The target is an XRE family transcriptional regulator from Escherichia coli.

Target sequence: MGRPGPQVTALLQVAEKGGIPAAKLASLIGVSRGMMYCYMRGSSAPRPDVLIRIVDVTRRIHDAVREGSLPLPERDFDAELHAALNIPSHN

Starting minibinder: MSEEQRRLLSELKKKYGKFKRLVEEALAAEEIAEAAKKLDQATPALNEFMDVMIEIIKAGYEDGPEVLKLLGGQLNLFLAVLARWGEVDEKAAQ

In silico complex, binder last:
Amino acid sequence: MGRPGPQVTALLQVAEKGGIPAAKLASLIGVSRGMMYCYMRGSSAPRPDVLIRIVDVTRRIHDAVREGSLPLPERDFDAELHAALNIPSHN
Amino acid sequence: MSEEQRRLLSELKKKYGKFKRLVEEALAAEEIAEAAKKLDQATPALNEFMDVMIEIIKAGYEDGPEVLKLLGGQLNLFLAVLARWGEVDEKAAQ
């Protein structure tokens, strides 16, 4: 049984439209990357406190995509360029 | 169940009912502009429900059977909101 629950599925769908990588989702929701991957694989179900944060983040991403505020590829360009060139990202 | 838990559950039921009514109106609307208006109004109602859920979690009551039932209903209504937005956007693009 390796399928995420419906709230996680909805989150992943809006995140794809919004160009938001999984590591960023973990940060936005406030869980570890490992826990986020468990939710995405369906090996763990989120507890109620995580579920309400998933819903909140999903709604915010959905609204931003509808408004045209997401995706933001140009705002992330320097980080992506540094990764592609194998150069450490600097703040 | 303590008096605080009863109060929080009563507030949760109230916020759930408001959100549910708005979602049902959005689903029933024949005009896409009216559906979009109701979906926009549903956002603050969802936030009110989530604010009460936060207080319930702080009180350690989130595993209460009636709380879990209302949370499950809210989660399903939220999925309906996303699906209805998809329908509204598809019709606006035609």

Every structure and every change in binding described here is a prediction, and none comes from a measurement.

## Step 1: T43N and N47P

What do T43N and N47P, both in the binder's second helix, do to the starting design?

Result: Computed binding goes up, and this variant becomes the current lead. Thr43 rested against the target's Arg59, whereas Asn43 hydrogen bonds to the target's Asp63. Position 47 only grazes Arg59 either way, and the binder's Glu62 loses its salt bridge to target Arg47. The new hydrogen bond may help, but neither edit is tested alone.

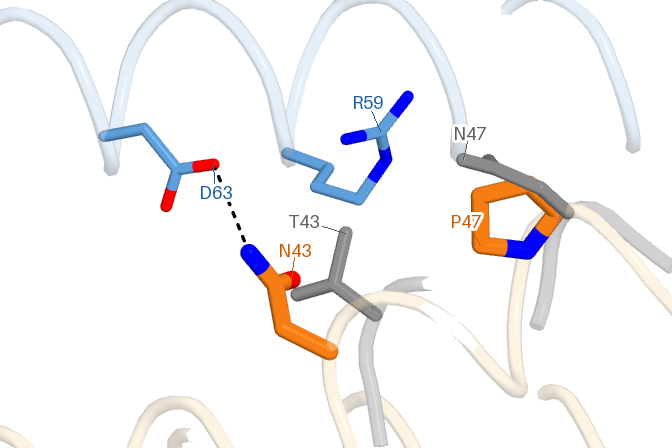
T43N and N47P beside target Arg59 and Asp63, with old side chains in gray, new ones in orange and target residues in blue. Each close-up shows one of several predicted models, with close polar atoms joined by dashes; only those that persist from model to model count as bonds in the text.

## Step 2: M50K

How does M50K, which adds a positive charge to helix 2, fare?

Result: It outperforms the current lead in silico and is carried forward. Met50 lay against the target's Ile52 and Val55. Lys50 keeps Ile52 and reaches target Asp56, with both packing and a salt bridge, despite the like charge of target Arg60 nearby. The binder's Asn43 and Pro47 also settle against target Arg59, so the gain may owe something to packing as well as charge.

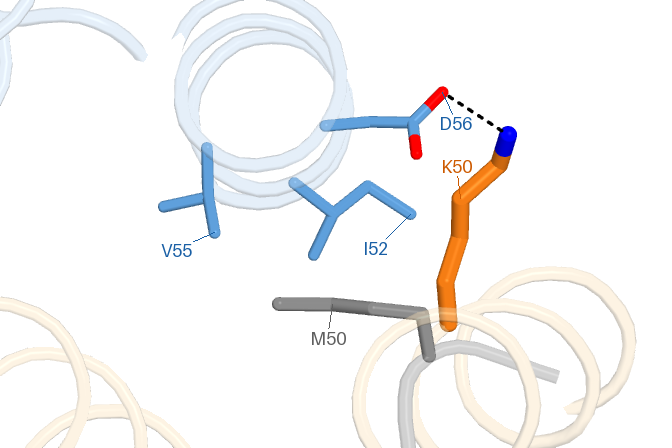
M50K with target Ile52, Val55 and Asp56.

## Step 3: K20R

Does K20R, in helix 1, make a difference?

Result: The ranking holds steady, and Lys20 stays. Neither side chain makes lasting contact with the target, which probably explains why the swap matters so little.

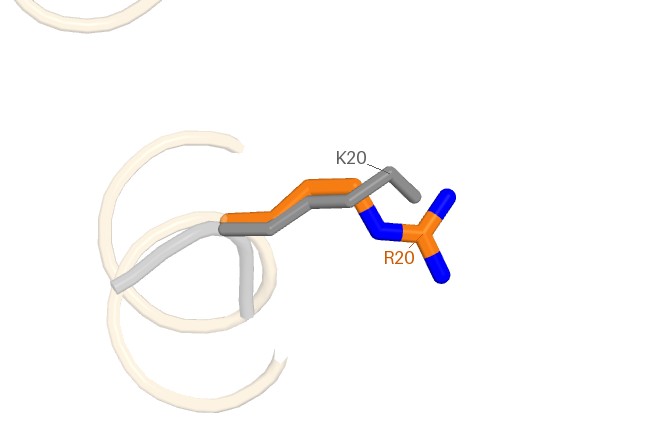
K20R, with no target residue near enough to draw.

## Step 4: N43L and L75Y

What happens with N43L in helix 2 and L75Y in helix 3?

Result: The pair ranks far worse and is dropped. In the current lead, Asn43 touches target Arg59 and hydrogen bonds to target Asp63. Leu75 sits against the target's Gln7 and Leu51, with a backbone hydrogen bond to Gln7. The variant cannot be placed reliably on the target, so there are no new contacts to explain the loss.

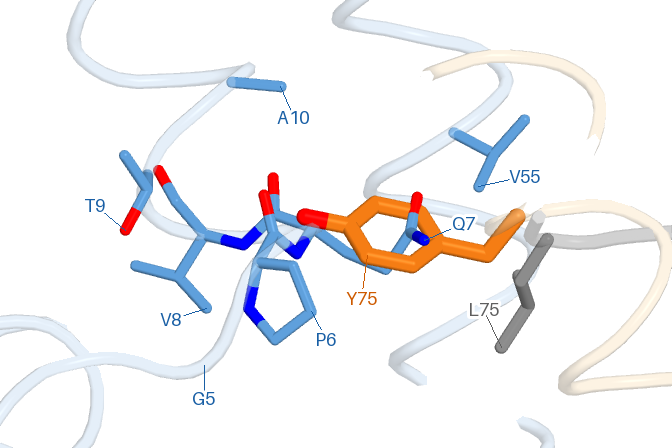
L75Y overlaid on the earlier design's pose, with target residues including Pro6, Gln7, Ala10 and Val55.

## Step 5: P47N and Q74F

What comes of restoring asparagine with P47N while making Q74F in helix 3?

Result: This design ranks better and takes over as the current lead. Pro47 leaned on target Arg59, and Asn47 hydrogen bonds to it. Gln74 had no stable partner, but Phe74 lies against target Val55. Covering a hydrophobic side chain, adding a hydrogen bond and removing a proline from a helix could all help, and their shares cannot be separated.

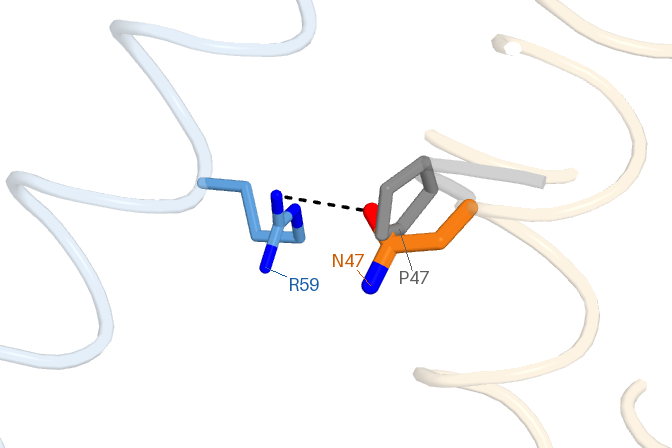
P47N next to target Arg59.

## Step 6: K50R

How does arginine compare with lysine in the helix 2 edit K50R?

Result: Computed binding is essentially unchanged, so Lys50 remains. Arg50 retains the contact with target Ile52 and the salt bridge to target Asp56, and it is likewise close to the target's positive Arg59 and Arg60. The two side chains appear to do much the same job.

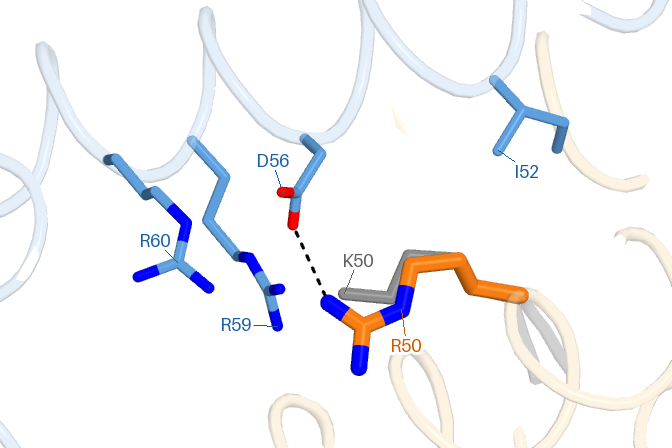
K50R among target Ile52, Asp56, Arg59 and Arg60.

## Step 7: Q5F and N43R

Where do Q5F in helix 1 and N43R in helix 2 leave the design?

Result: It ranks about level with the current lead, and neither edit is kept. Position 5 stays out of the interface. Asn43 by now only brushes the target's Arg59 and Asp63. Arg43 forms a salt bridge with that aspartate but brings its charge near Arg59, which loses its hydrogen bond to binder Asn47. These effects may cancel.

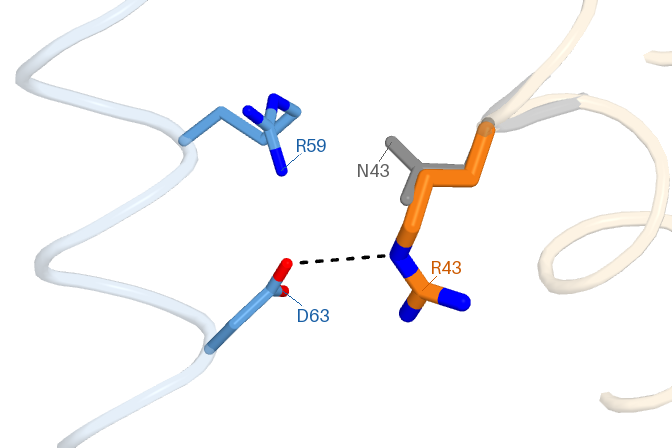
N43R with target Arg59 and Asp63.

## Step 8: L46F and D63N

What is the effect of L46F in helix 2 together with D63N in the binder's following loop?

Result: Little changes in silico, and the current lead stands. Leu46 touched target Arg59, and the larger Phe46 also reaches target Val55 and Asp56, while binder Phe74 loses Val55. In the loop, Asn63 gives up the salt bridge to target Arg47 and just skims target Pro48. The design seems to trade contacts without a net gain.

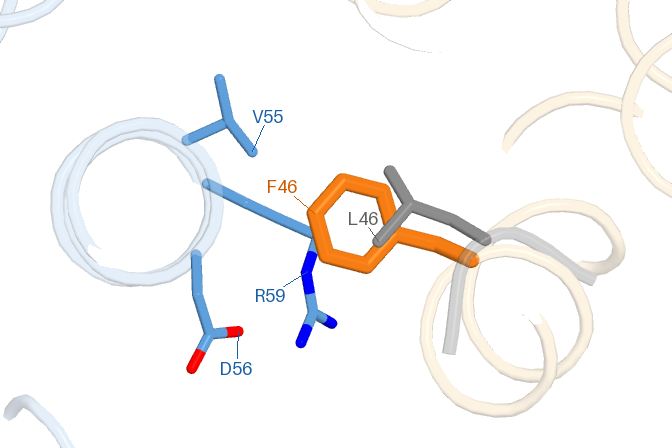
L46F against target Val55, Asp56 and Arg59.

## Step 9: L82H

Does a more polar side chain in helix 3, L82H, shift the prediction?

Result: It ranks about the same, so Leu82 is retained. Leucine lay against target His62, while histidine instead touches target Ala10 and hydrogen bonds to target Gln13. The binder's Leu46 and Phe78 pick up contacts too. A new hydrogen bond need not pay off, since polar groups give up water to form it.

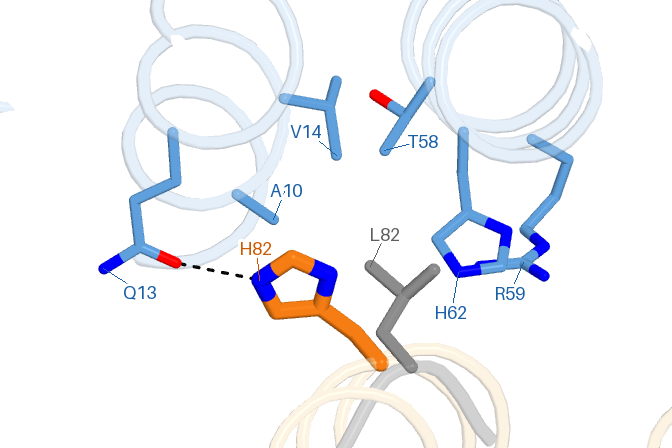
L82H with target residues including Ala10, Gln13 and His62.

## Step 10: N47E and D89Q

What if N47E adds a negative charge to helix 2 while D89Q removes one from helix 3?

Result: Computed binding stays roughly where it was, and both edits are set aside. Glu47 replaces a hydrogen bond to target Arg59 with salt bridges to Arg59 and Arg60, though it sits near the target's negative Asp56. Gln89 still touches target Arg66 but lacks the salt bridge Asp89 made. A gain at one site could be masking a loss at the other.

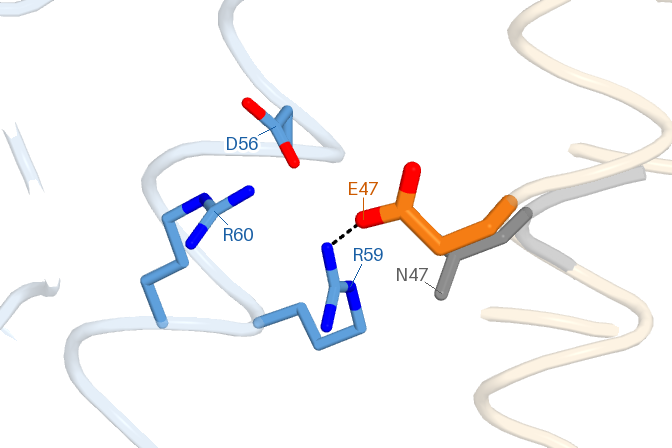
N47E near target Asp56, Arg59 and Arg60.

## Step 11: K50M and G86D

How does returning to methionine with K50M play out alongside G86D in helix 3?

Result: The variant performs on a par with the current lead in silico and is not adopted. Met50 lies against target Ile52 and Val55, giving up the salt bridge to target Asp56. Asp86 forms one with target Lys17, where glycine had no steady contact. Given step 2, the new pairing may offset a cost at position 50, though neither edit is isolated here.

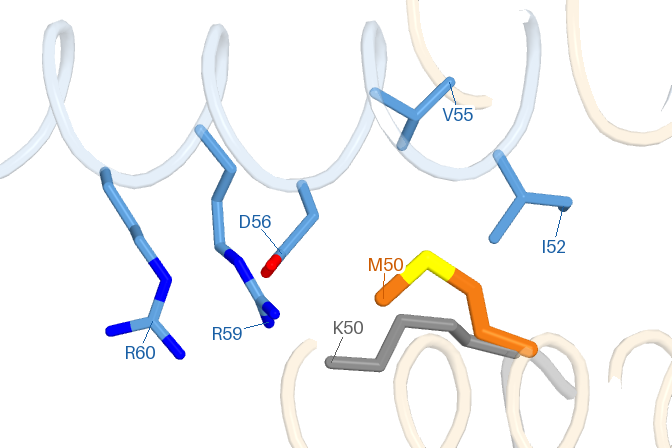
K50M with target Ile52, Val55, Asp56, Arg59 and Arg60.

## Step 12: N43Q and L82H

Does L82H behave differently when combined with N43Q?

Result: Again the ranking hardly moves, and the current lead is unchanged. His82 repeats its switch from the target's His62 to Ala10 and Gln13. Gln43, longer than asparagine, turns a glancing contact with target Arg59 into a hydrogen bond, but binder Asn47 loses its own. Arg59 seems simply to change partners.

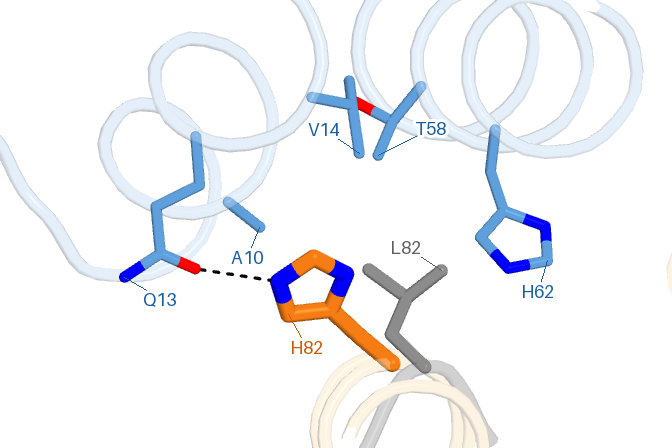
L82H beside target Ala10, Gln13, Val14, Thr58 and His62.

## Step 13: L71Q and L75T

What follows when L71Q and L75T turn two helix 3 leucines polar?

Result: Computed binding goes down sharply, and both leucines stay. Gln71 still meets target Pro48, as Leu71 did. Thr75 touches target Gln7 but loses the backbone hydrogen bond and the contact with target Leu51, and binder Leu79 also comes off Gln7. This patch probably favors leucine's hydrophobic bulk, although either edit could be responsible.

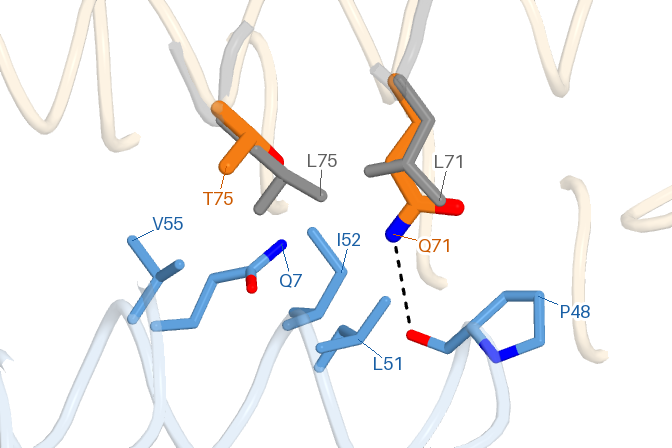
L71Q and L75T with target Gln7, Pro48, Leu51, Ile52 and Val55.

## Step 14: I57L and F78L

How do two hydrophobic swaps, I57L in helix 2 and F78L in helix 3, compare with the current lead?

Result: They underperform by a wide margin in silico and are discarded. Leu57 keeps isoleucine's contact with target Asp49 and adds target Pro48. Phe78 spanned the target's Val55, Thr58 and Arg59, but Leu78 reaches only Val55, and binder Leu79 loses target Gln7. Losing the broad ring is a plausible cause, though I57L cannot be cleared.

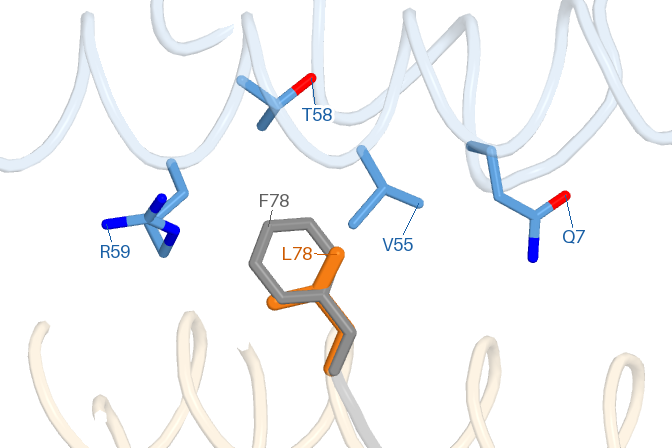
F78L with target Gln7, Val55, Thr58 and Arg59.

## Step 15: L75Y and F78I

What happens when L75Y and F78I move the aromatic ring one turn along helix 3?

Result: The design ranks far worse, leaving the current lead in place. Tyr75 keeps the target's Gln7 and Leu51 and adds Val55, but lacks the backbone hydrogen bond. Ile78 holds only Val55, letting go of target Thr58 and Arg59, and binder Leu79 again leaves Gln7. The pattern echoes steps 4 and 14, suggesting that both positions are sensitive to shape.

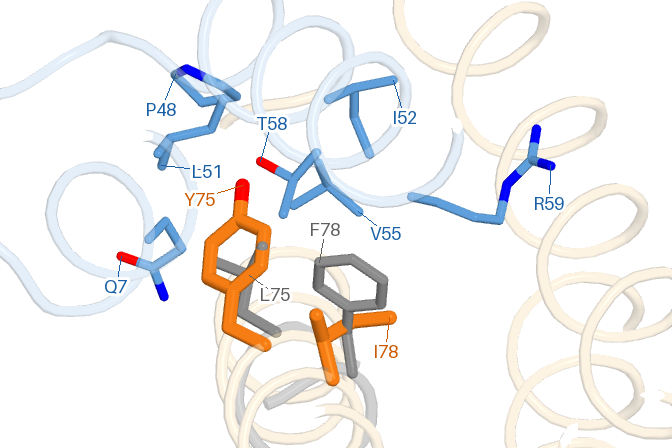
L75Y and F78I with target residues including Gln7, Leu51, Val55, Thr58 and Arg59.

## Step 16: K50L

What does removing the charge at position 50 with K50L do?

Result: There is no clear change in computed binding, and Lys50 is kept. Leu50 still lies against the target's Ile52 and Asp56. It loses the salt bridge but also avoids the like charges of target Arg59 and Arg60, which may even things out. A positive charge here appears to be optional.

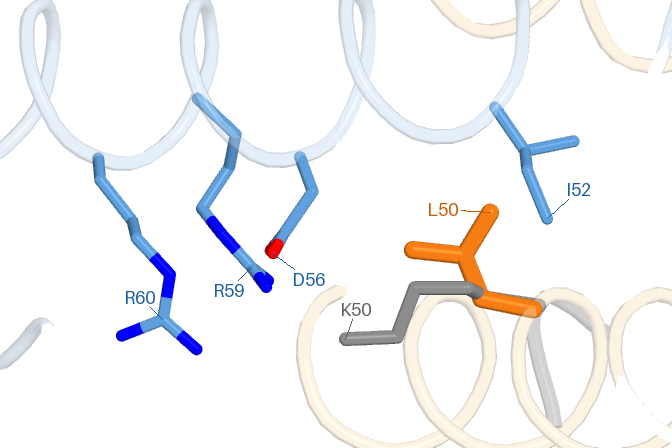
K50L among target Ile52, Asp56, Arg59 and Arg60.

## Step 17: N43L and F78Y

How does N43L fare when paired with F78Y?

Result: The two designs rank about equally, so neither edit is carried forward. Tyr78 preserves the ring's contacts with target Val55, Thr58 and Arg59 and adds a hydrogen bond to the Arg59 backbone. Leu43 rests on Arg59, which Asn43 only brushed, while the binder's Leu46 and Asn47 lose their hold on it. This supports the value of a ring at 78, and points to L75Y as the likelier problem in step 4.

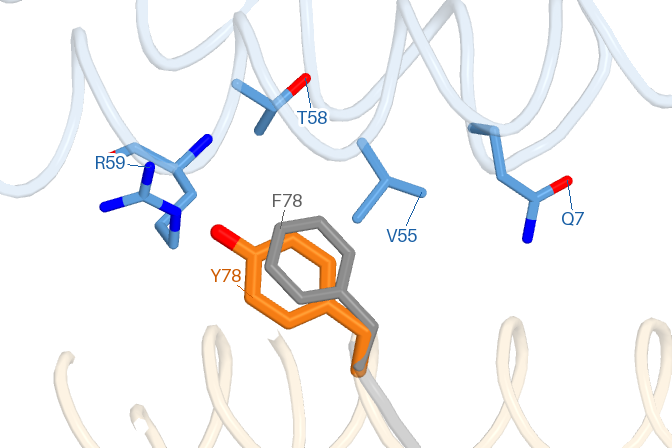
F78Y with target Gln7, Val55, Thr58 and Arg59.

## What this target wants

The best design is the one from step 5. It carries T43N, M50K and Q74F, ranks far better than the start, and has a confidently predicted interface.

Final sequence: MSEEQRRLLSELKKKYGKFKRLVEEALAAEEIAEAAKKLDQANPALNEFKDVMIEIIKAGYEDGPEVLKLLGGFLNLFLAVLARWGEVDEKAAQ

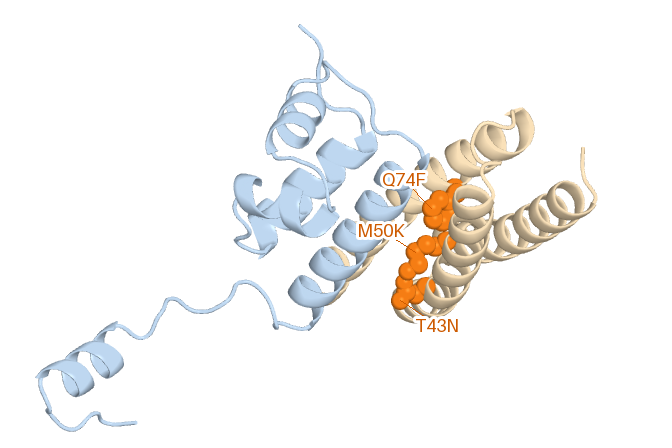
The final complex, with the target in pale blue, the binder in pale orange and side chains that differ from the start as orange spheres.

The predictions favor a hydrophobic face on binder helix 3. That means an aromatic ring at 78 across target Val55, Thr58 and Arg59, leucine at 75 against target Gln7 and Leu51, and leucine at 71 on target Pro48. Phe74, which arrived in a paired edit, adds cover over Val55.

On helix 2, they favor a side chain at 50 that reaches target Ile52 and Asp56, with lysine, arginine and leucine ranking alike. Binder Met53 and Ile57 extend the packing to target Ile52 and Asp49, and Asn47 offers target Arg59 a polar partner. At the ends of the modelled interface, binder Asp63 and Asp89 pair with target Arg47 and Arg66, and binder Trp85 covers target His62 and Arg66.

Binder positions 43 and 82 accept varied chemistry, and extra polar contacts at the rim of the final design tend only to displace existing ones. What the predictions disfavor is disturbing the hydrophobic face: every large loss comes from a pair of edits that replaces Leu75, removes the ring at 78, or does both.